# Reshaping an antibody interface with a Vibrio four-helix bundle protein

The target is a four-helix bundle protein from Vibrio: MDFERLKVWQKSMLICERVHELFRGSNEFALKDQVFRSALSIPFNIAEGEERFSAKEAIRFLYIAKGSAGELLTQLILSHRLGIIETKDFTQLEASIREVSKMIAGLIRSKSGALR

The starting antibody Fv, with its residues labelled VH or VL and numbered sequentially along each chain, is: VH: EVQLVESGGDLVKPGGSLKLSCAASRFYFMFYPMSWVRQTPDKRLEWVATIMLKETDKYYPDSVKGRFTISRDNAKNTLYLQMSSLRSEDTAMYYCARDRSRVLAYWGQGTSVTVSS VL: DVVMTQTPLSLPVSLGDQASISCRSSQSLLGDDGNDYLHWYLQKPGQSPKVLMYKASNRASGVSDRFSGSGSGTDFTLKISRVEAEDLGVYFCSQGISPQITFGAGTKLELK

Predicted complex (target, then binder):
Amino acid sequence: MDFERLKVWQKSMLICERVHELFRGSNEFALKDQVFRSALSIPFNIAEGEERFSAKEAIRFLYIAKGSAGELLTQLILSHRLGIIETKDFTQLEASIREVSKMIAGLIRSKSGALR
Amino acid sequence: EVQLVESGGDLVKPGGSLKLSCAASRFYFMFYPMSWVRQTPDKRLEWVATIMLKETDKYYPDSVKGRFTISRDNAKNTLYLQMSSLRSEDTAMYYCARDRSRVLAYWGQGTSVTVSS
Amino acid sequence: DVVMTQTPLSLPVSLGDQASISCRSSQSLLGDDGNDYLHWYLQKPGQSPKVLMYKASNRASGVSDRFSGSGSGTDFTLKISRVEAEDLGVYFCSQGISPQITFGAGTKLELK
């Protein structure tokens, strides 16, 4: 409902969809599984934070989502070096992930201001 | 459109147990808290359980705490309510509902539980 | 627990009337985000409850603008500007400021 209207959640879902598309044919099953888990963790923890009963607790989940964005970026760097994904696709995903990470940081700042 | 279908309601004796199920479809089940609410014969509504996205995080009122357990299986898009030590006061229509910030926007049609000697 | 008190419990009306339902809570429902965590549900005869209003004054999707919600803190009001047959049923308020949800006893809107 409200989190589905959040641009950060929507963009994180698109990242998940794109990651699934790019890794569909990969035989690197362990890396593929880790990539899917890290990607899904971003929108999951954004949504979880929106369901919590205090701004402090909501911020904790947003930090987890931001950490998952960093983990995913690292896994995509490796995937690019291994030739699993092309440079064009890696560059587009990197930009999307960095944008989502900035949006999460902005949301954390907004909720931190509400604590005052 | 969001669809929620409860099942498992029955007639049971006091002290008995019953497990209710709620099949969810047409939304991303894993991204929502889920709740059970019952409507007693006098038509009052009583919330009885909530499970968060993190499935270990659960909430209950004192009236059912220790007797009822809510759980979810995100792979099967299914919500459960395990009821034990049932009392006549637990007689009600049991609804599952999709929860969002404690707003219950979508409710199933309910499943009837009767606890009688 | 937060106690929710609805008045009246029964509200007979004629079609076209204005109707007003009160809900009072034993504690403030004003959250630290500035929202009042007071919600309204309508249960039509033979149906499950459906959300009508959320956070005091916001209409749920598909709800007529004949419905309006007001109030803050502990005192809240639901108004129907012109009652139609589809509005008949039982109205419940609820609070959700904490993990606990509690409902009012309900107000039955019925034809005179």
């Amino acid at each position: 409902m409200d989190f589905e209207r959040l641009k950060v959640w929507q963009k994180s879902m698109l990242i998940c969809e794109r990651v699934h598309e790019l890794f569909r044919g990969s035989n690197e099953f362990a890396l593929k599984d880790q990539v899917f888990r890290s990607a899904l963790s971003i929108p999951f923890n954004i949504a979880e934070g929106e369901e919590r009963f205090s701004a402090k607790e909501a911020i904790r989940f947003l930090y987890i989502a931001k950490g998952s964005a960093g983990e995913l970026l690292t896994q995509l760097i490796l995937s690019h070096r291994l030739g699993i994904i092309e440079t064009k696709d890696f560059t587009q995903l990197e930009a999307s992930i960095r944008e989502v990470s900035k949006m999460i940081a902005g949301l954390i700042r907004s909720k931190s201001g509400a604590l005052r | 459109e969001v669809q929620l279908v409860e099942s498992g309601g029955d007639l049971v004796k006091p002290g008995g147990s019953l497990k209710l199920s709620c099949a969810a479809s047409r939304f991303y089940f894993m991204f929502y808290p889920m709740s059970w609410v019952r409507q007693t014969p006098d038509k009052r509504l009583e919330w009885v359980a909530t499970i968060m996205l993190k499935e270990t995080d659960k909430y209950y009122p004192d009236s059912v705490k220790g007797r009822f357990t809510i759980s979810r299986d995100n792979a099967k898009n299914t919500l459960y309510l395990q009821m034990s030590s049932l009392r006549s006061e637990d007689t009600a229509m049991y609804y599952c509902a999709r929860d969002r910030s404690r707003v219950l926007a979508y409710w199933g049609q309910g499943t009837s539980v009767t606890v009688s000697s | 627990d937060v106690v929710m008190t609805q008045t009246p419990l029964s509200l007979p009306v004629s079609l076209g009337d204005q109707a007003s339902i009160s809900c009072r809570s034993s504690q403030s429902l004003l959250g630290d985000d500035g929202n009042d965590y007071l919600h309204w549900y309508l249960q039509k005869p033979g149906q499950s409850p459906k959300v009508l209003m959320y956070k005091a004054s916001n209409r749920a999707s598909g709800v007529s603008d004949r419905f309006s919600g007001s109030g803050s803190g502990t005192d809240f009001t639901l108004k129907i500007s012109r009652v139609e047959a589809e509005d008949l049923g039982v109205y419940f308020c609820s609070q959700g400021i904490s993990p606990q949800i509690t409902f009012g006893a309900g107000t039955k809107l019925e034809l005179k």

All structures and outcomes here come from computation, not from experiment.

## The target's acidic patch and neighbouring helix

The first trial is VH D57Q/R100I. VH Asp57 forms a salt bridge with target Arg52, while VH Arg100 lies against target Met1, Asp2 and Phe3 and pairs with Glu50 and Glu51. The change is predicted to reduce affinity sharply, so the starting design remains the parent. The variant cannot be placed reliably on the target, leaving lost charge pairing as only a possible cause.

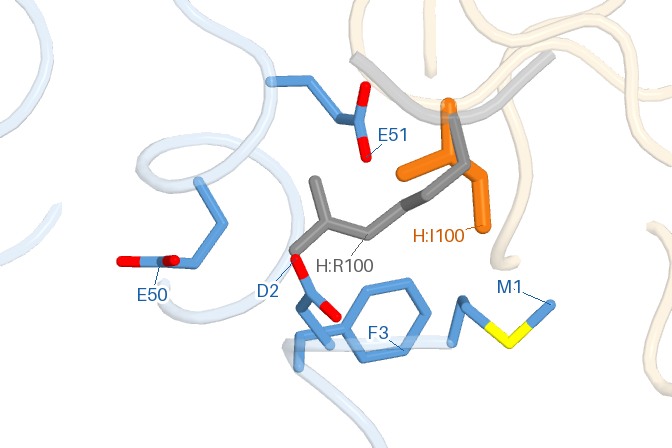
VH R100I is overlaid on the earlier pose, with the old side chain gray, the new one orange and target Met1, Asp2, Phe3, Glu50 and Glu51 blue. Throughout, dashed lines are the polar contacts of just the one model drawn; the text follows the consensus of the predictions, so the two can differ.

VH F31W/L53I/R100K alters the same arginine and two hydrophobic residues. VH Phe31 sits among target Phe3, Trp9, Met13, Pro43 and Phe44, and VH Leu53 covers target Phe44, Ala47 and Glu48. Compared with the parent, the variant shows a large predicted loss of affinity and is dropped. No dependable complex emerges to show which of these conservative substitutions is responsible.

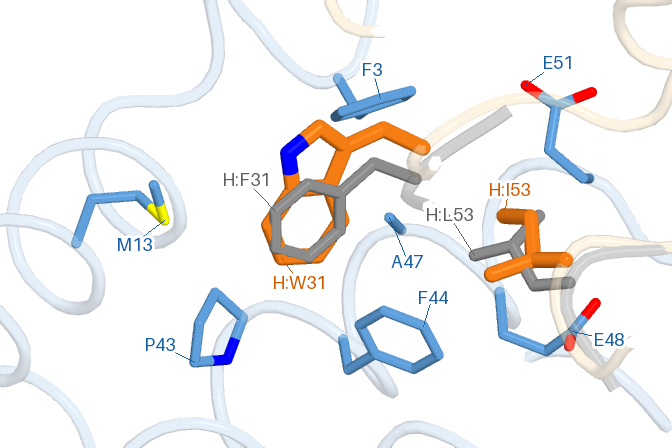
VH F31W/L53I is shown with target Phe3, Met13, Phe44, Ala47 and Glu48.

VH L53P/R100S replaces that leucine and arginine with smaller residues. This variant is predicted to bind more tightly and becomes the parent. VH Pro53 still meets target Phe44 and Glu48, VH Ser100 only grazes target Asp2 and Glu51, and VL Asp32 gains a hydrogen bond to the backbone of target Ala55. The arginine's salt bridges are therefore dispensable here, perhaps because smaller side chains let the Fv settle differently.

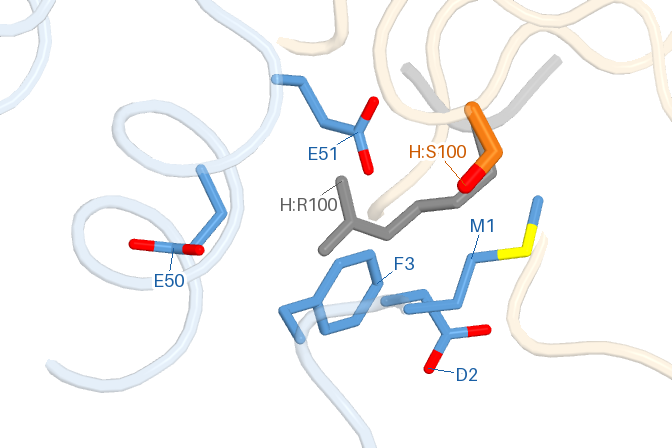
VH R100S is shown beside target Met1, Asp2, Phe3, Glu50 and Glu51.

Next comes VH Y32R/D99H. VH Tyr32 hydrogen-bonds to target Asp2 and Glu4 and rests on Phe3, while VH Asp99 sits near the similarly charged target Glu51. The change is strongly affinity-enhancing in the model and is carried forward. VH Arg32 forms salt bridges with target Asp2, Glu4 and Glu51, and VH His99 makes only slight contact. Both mutations plausibly suit an acidic surface, one adding attraction and the other removing repulsion, but this trial cannot separate them.

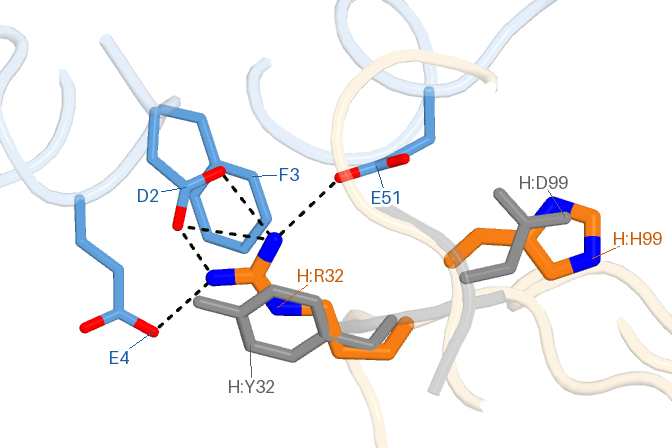
VH Y32R/D99H appears with target Asp2, Phe3, Glu4 and Glu51.

VH P53W is tried with VL G34D. The proline contacts target Phe44 and Glu48, and the glycine has no consistent partner. Against the parent, computed affinity falls steeply, and the pair is discarded. VH Trp53 adds a hydrogen bond to target Glu48, but VH Lys54 loses its own, and VH Met30 leaves target Leu40. VL Asp34 merely brushes target Ala114 and Arg116. The bulky indole may displace its neighbours.

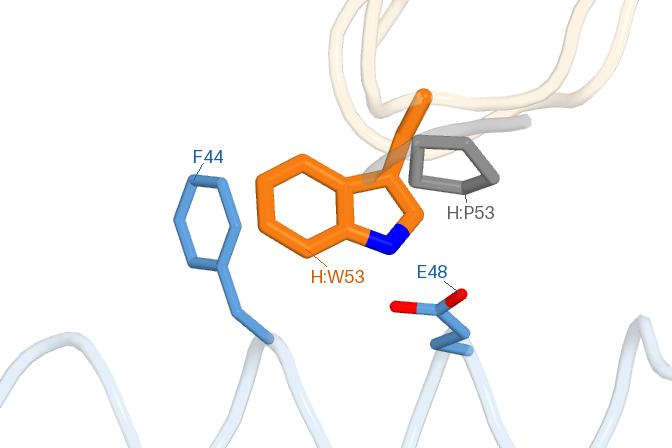
VH P53W is shown against target Phe44 and Glu48.

## Around target Glu51 and Phe53

In VH P33L/H99Y, the original proline rests on target Glu51 and the histidine just reaches it. The variant is expected to bind far less tightly than the parent and is set aside. Both new side chains contact target Phe53, and a backbone hydrogen bond to Glu51 now comes from VH Leu33 instead of VH Ser101. VH Lys54 again loses its bond to target Glu48. The added bulk may disturb the loops more than the extra packing repays.

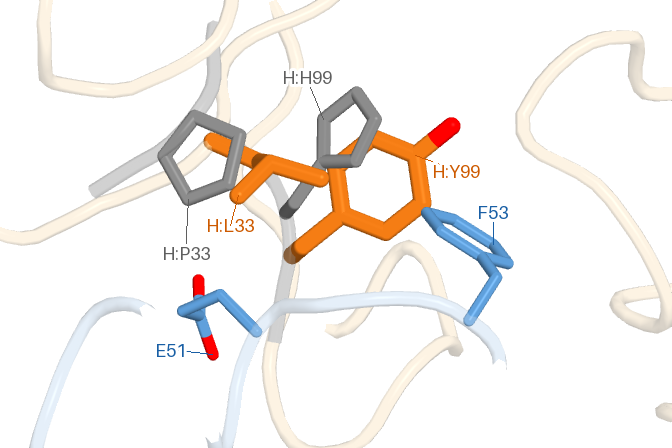
VH P33L/H99Y appears beside target Glu51 and Phe53.

VH P33A with VL G96L/I97L revisits that proline, along with two residues at the fringe of target Phe53. The change is predicted to enhance affinity, and all three mutations enter the parent. VH Ala33 adds a backbone hydrogen bond to target Glu51, which VH Met52 and VH Pro53 now also contact. VL Leu96 and VH Tyr59 close around target Phe53, while VL Leu97 stays peripheral. Alanine supplies the backbone NH that proline lacks with little bulk, and this may combine with better burial of Phe53.

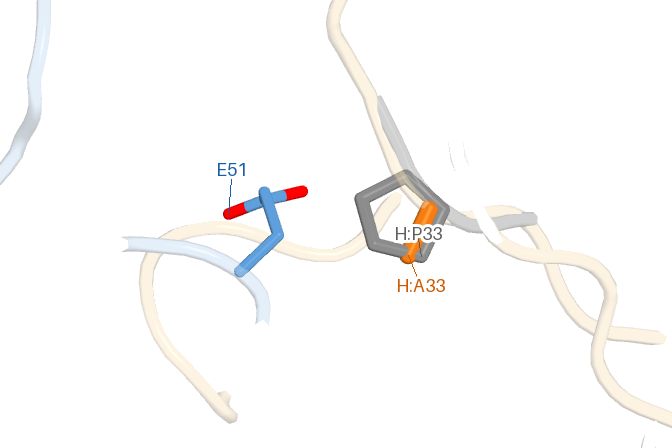
VH P33A is shown with target Glu51.

VH R32Y with VL S98N replaces the arginine paired with target Asp2, Glu4 and Glu51, and a serine that skims target Phe53. Predicted affinity is essentially unchanged, and the parent stays. VH Tyr32 hydrogen-bonds to target Asp2 and Glu4 and keeps Phe3, although VH Ser100 loses its bond to target Asp2. VL Asn98 remains marginal. Since tyrosine serves about as well here, the earlier Y32R/D99H gain may owe much to removing VH Asp99.

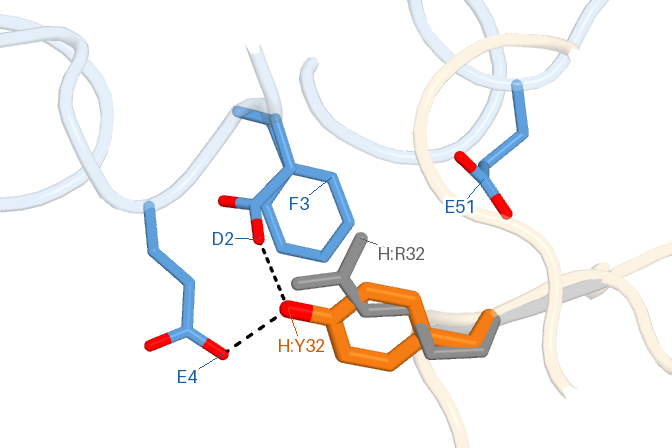
VH R32Y appears with target Asp2, Phe3, Glu4 and Glu51.

The next trial joins VH P53L/T56S to VL D36N. Of the old residues, only the proline consistently touches the target, at Phe44, Glu48 and Glu51. The variant is modelled to bind about as tightly as the parent, which is retained. VH Leu53 adds target Ala47 and VH Tyr59 bonds to target Arg52, but VH Lys54 loses its hydrogen bond and VH Asp57 some packing. These changes may cancel out.

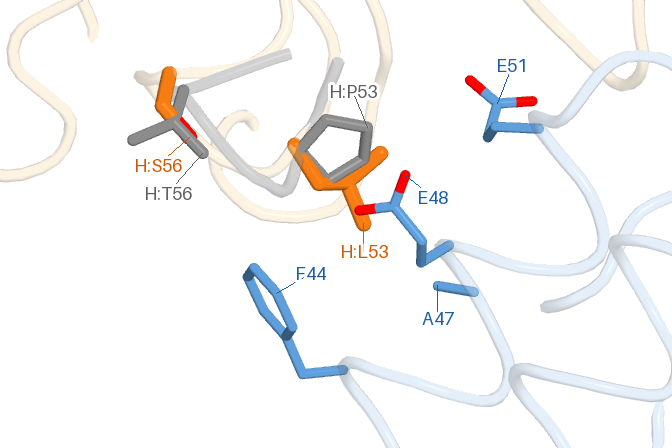
VH P53L/T56S is shown with target Phe44, Ala47, Glu48 and Glu51.

## Target Phe53 to Lys56 and the C-terminus

VH R102S is combined with VL D33F. The arginine lies on target Arg52 and Phe53 and bonds to the latter's backbone, while the aspartate hardly reaches target Ala55 and Arg116. The change is computed to be strongly affinity-reducing and is not kept. VL Phe33 meets target Ala55, Lys111 and Ala114, but VH Ser102 disengages, VH Tyr59 leaves target Phe53, and VL Asp32 loses target Ser54 and Lys56. New packing at the edge apparently cannot offset a looser hold on this loop.

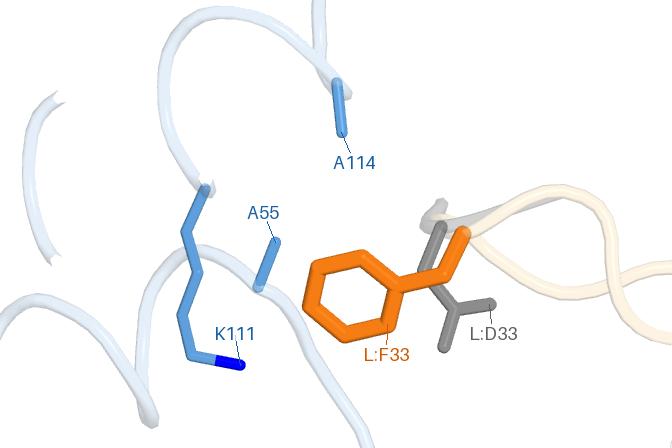
VL D33F appears beside target Ala55, Lys111 and Ala114.

VL D32F/P99W follows. The aspartate contacts target Ser54, Ala55 and Leu115 and hydrogen-bonds to the backbones of Ala55, Lys56 and Arg116, while the proline rests on target Phe53. Relative to the parent, the variant loses predicted affinity and is dropped. VL Trp99 retains target Phe53, but VL Phe32 only grazes target Ala114. A phenyl ring cannot replace a carboxylate's hydrogen bonds, which likely contributes.

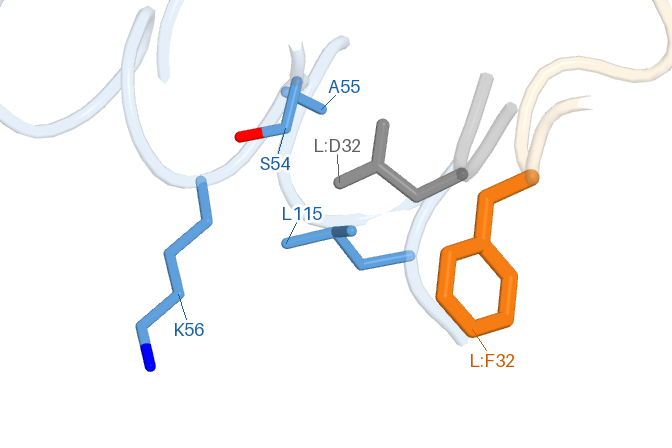
VL D32F is shown with target Ser54, Ala55, Lys56 and Leu115.

## The hydrophobic patch around target Phe44

VH F31I/R32F/D57N changes the phenylalanine nestled among target Phe3, Trp9, Met13, Leu40, Pro43, Phe44 and Ala47, the arginine on the acidic patch, and the aspartate paired with target Arg52. The variant is predicted to bind much less tightly, so the parent stands. VH Ile31 reaches only target Phe3, Phe44 and Ala47, VH Phe32 keeps only target Phe3, and VH Asn57 scarcely meets target Arg52. Lost packing and lost polar bonds could both contribute.

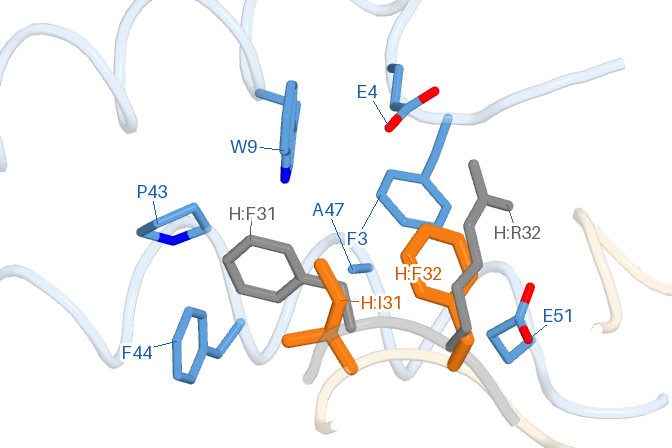
VH F31I/R32F appears with target Phe3, Glu4, Trp9, Phe44 and Glu51.

VH F31R/R32K alters the same neighbours on the hydrophobic and acidic patches. The change greatly reduces modelled affinity and is rejected. VH Lys32 preserves salt bridges to target Asp2 and Glu4, but VH Arg31 loses target Trp9, Met13, Leu40 and Pro43, and nearby packing thins. Since VH position 32 tolerates tyrosine, placing a charge in the hydrophobic patch is the likelier cause.

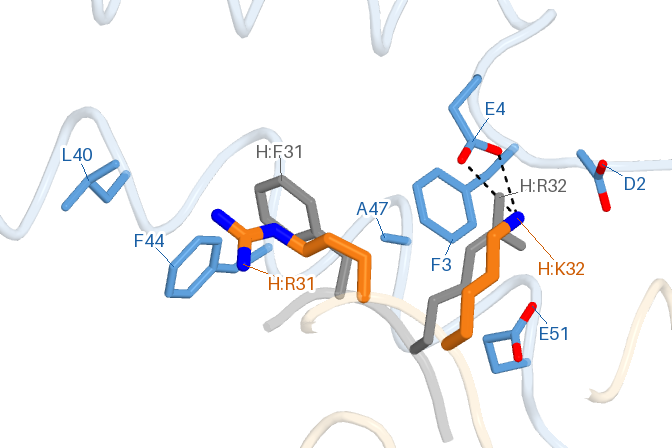
VH F31R/R32K is shown with target Asp2, Phe3, Glu4, Leu40 and Phe44.

## Both sides of the target's Arg52 loop

VH K54R with VL P99D changes a lysine whose backbone bonds to target Glu48 and the proline on target Phe53. Compared with the parent, there is no clear change in predicted affinity, and neither mutation is adopted. VH Arg54 keeps the bond and reaches target Phe61, but approaches the positive Arg52. VL Asp99 still contacts target Phe53. The surviving contacts probably explain the tolerance.

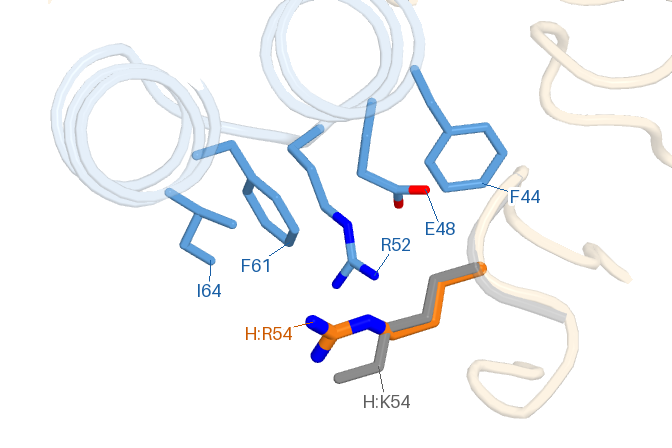
VH K54R appears with target Phe44, Glu48, Arg52, Phe61 and Ile64.

VL D32H/L96Y replaces the aspartate holding the target backbone at Ala55 and Lys56, and the leucine on target Phe53. Binding is expected to be far weaker than the parent's, and the variant is discarded. VL Tyr96 maintains its contact, but VL His32 has no lasting partner, and VH Arg102 slips off target Arg52. This again suggests that the aspartate matters, although neither trial changes it alone.

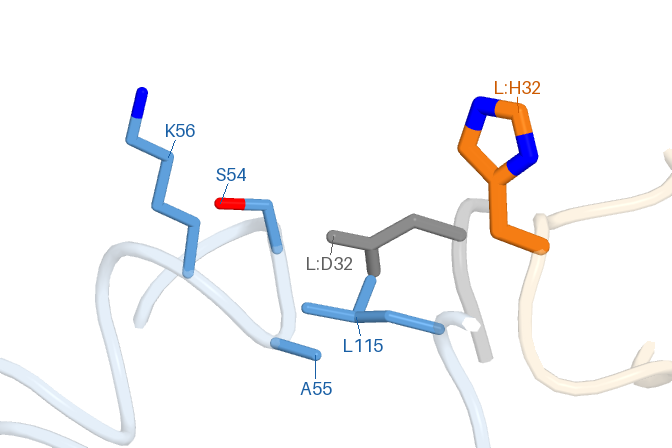
VL D32H is shown beside target Ser54, Ala55, Lys56 and Leu115.

VH S100N/R102W changes the serine bonded to target Asp2 and the arginine across target Arg52 and Phe53. The change is predicted to reduce affinity, and the parent is kept. VH Asn100 loses the hydrogen bond, while VH Trp102 still covers target Phe53 but bonds to the backbone of Arg52 instead. The larger residues may fit less well, though the contacts do not settle the cause.

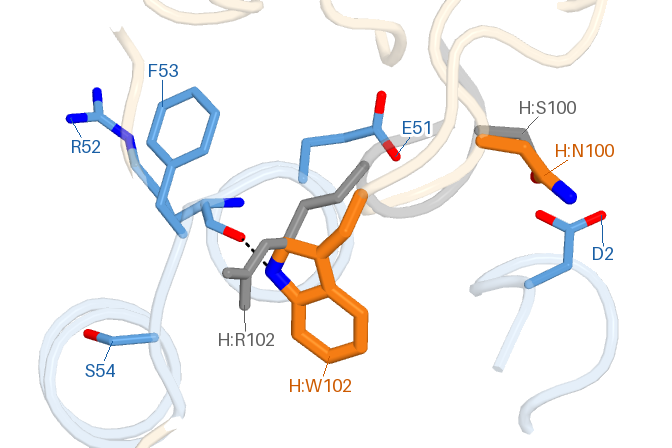
VH S100N/R102W appears with target Asp2, Glu51, Arg52, Phe53 and Ser54.

## The whole interface

The best design carries VH Y32R/P33A/L53P/D99H/R100S and VL G96L/I97L, and is predicted to bind far more tightly than the starting Fv: VH: EVQLVESGGDLVKPGGSLKLSCAASRFYFMFRAMSWVRQTPDKRLEWVATIMPKETDKYYPDSVKGRFTISRDNAKNTLYLQMSSLRSEDTAMYYCARHSSRVLAYWGQGTSVTVSS VL: DVVMTQTPLSLPVSLGDQASISCRSSQSLLGDDGNDYLHWYLQKPGQSPKVLMYKASNRASGVSDRFSGSGSGTDFTLKISRVEAEDLGVYFCSQLLSPQITFGAGTKLELK

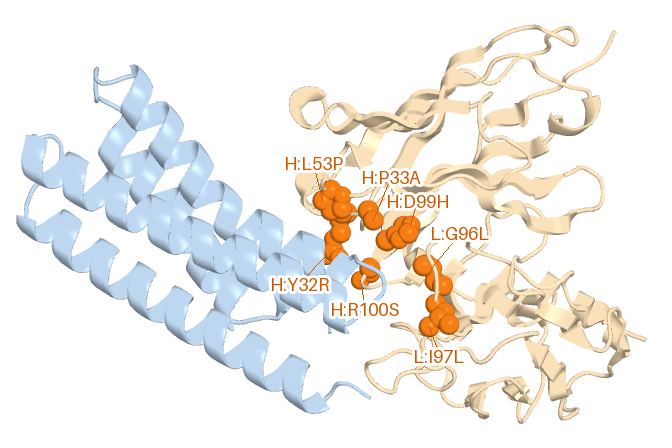
The final complex is shown with the target pale blue, the binder pale orange and the side chains that differ from the start as orange spheres.

The predictions favor phenylalanine at VH 31 on the hydrophobic patch, flanked by VH Tyr28 and VH Met30. Near target Asp2, Glu4 and Glu51, they favor a hydrogen-bond donor such as arginine or tyrosine at VH 32, histidine over aspartate at VH 99, and small residues at VH 33 and 100. Proline or leucine suits VH 53.

Along the target loop, they favor VH Asp57 opposite target Arg52, VH Arg102 and VL Leu96 around target Phe53, and VL Asp32 against the backbone beyond it. VH 54 and VL 99 appear more permissive.

Because the mutations come in groups, each preference is an inference. Taken together, the predictions argue against replacing VH Phe31, VH Arg102 or VL Asp32, placing an acid beside target Glu51, or crowding VH 33, 53 and 99 with bulky side chains.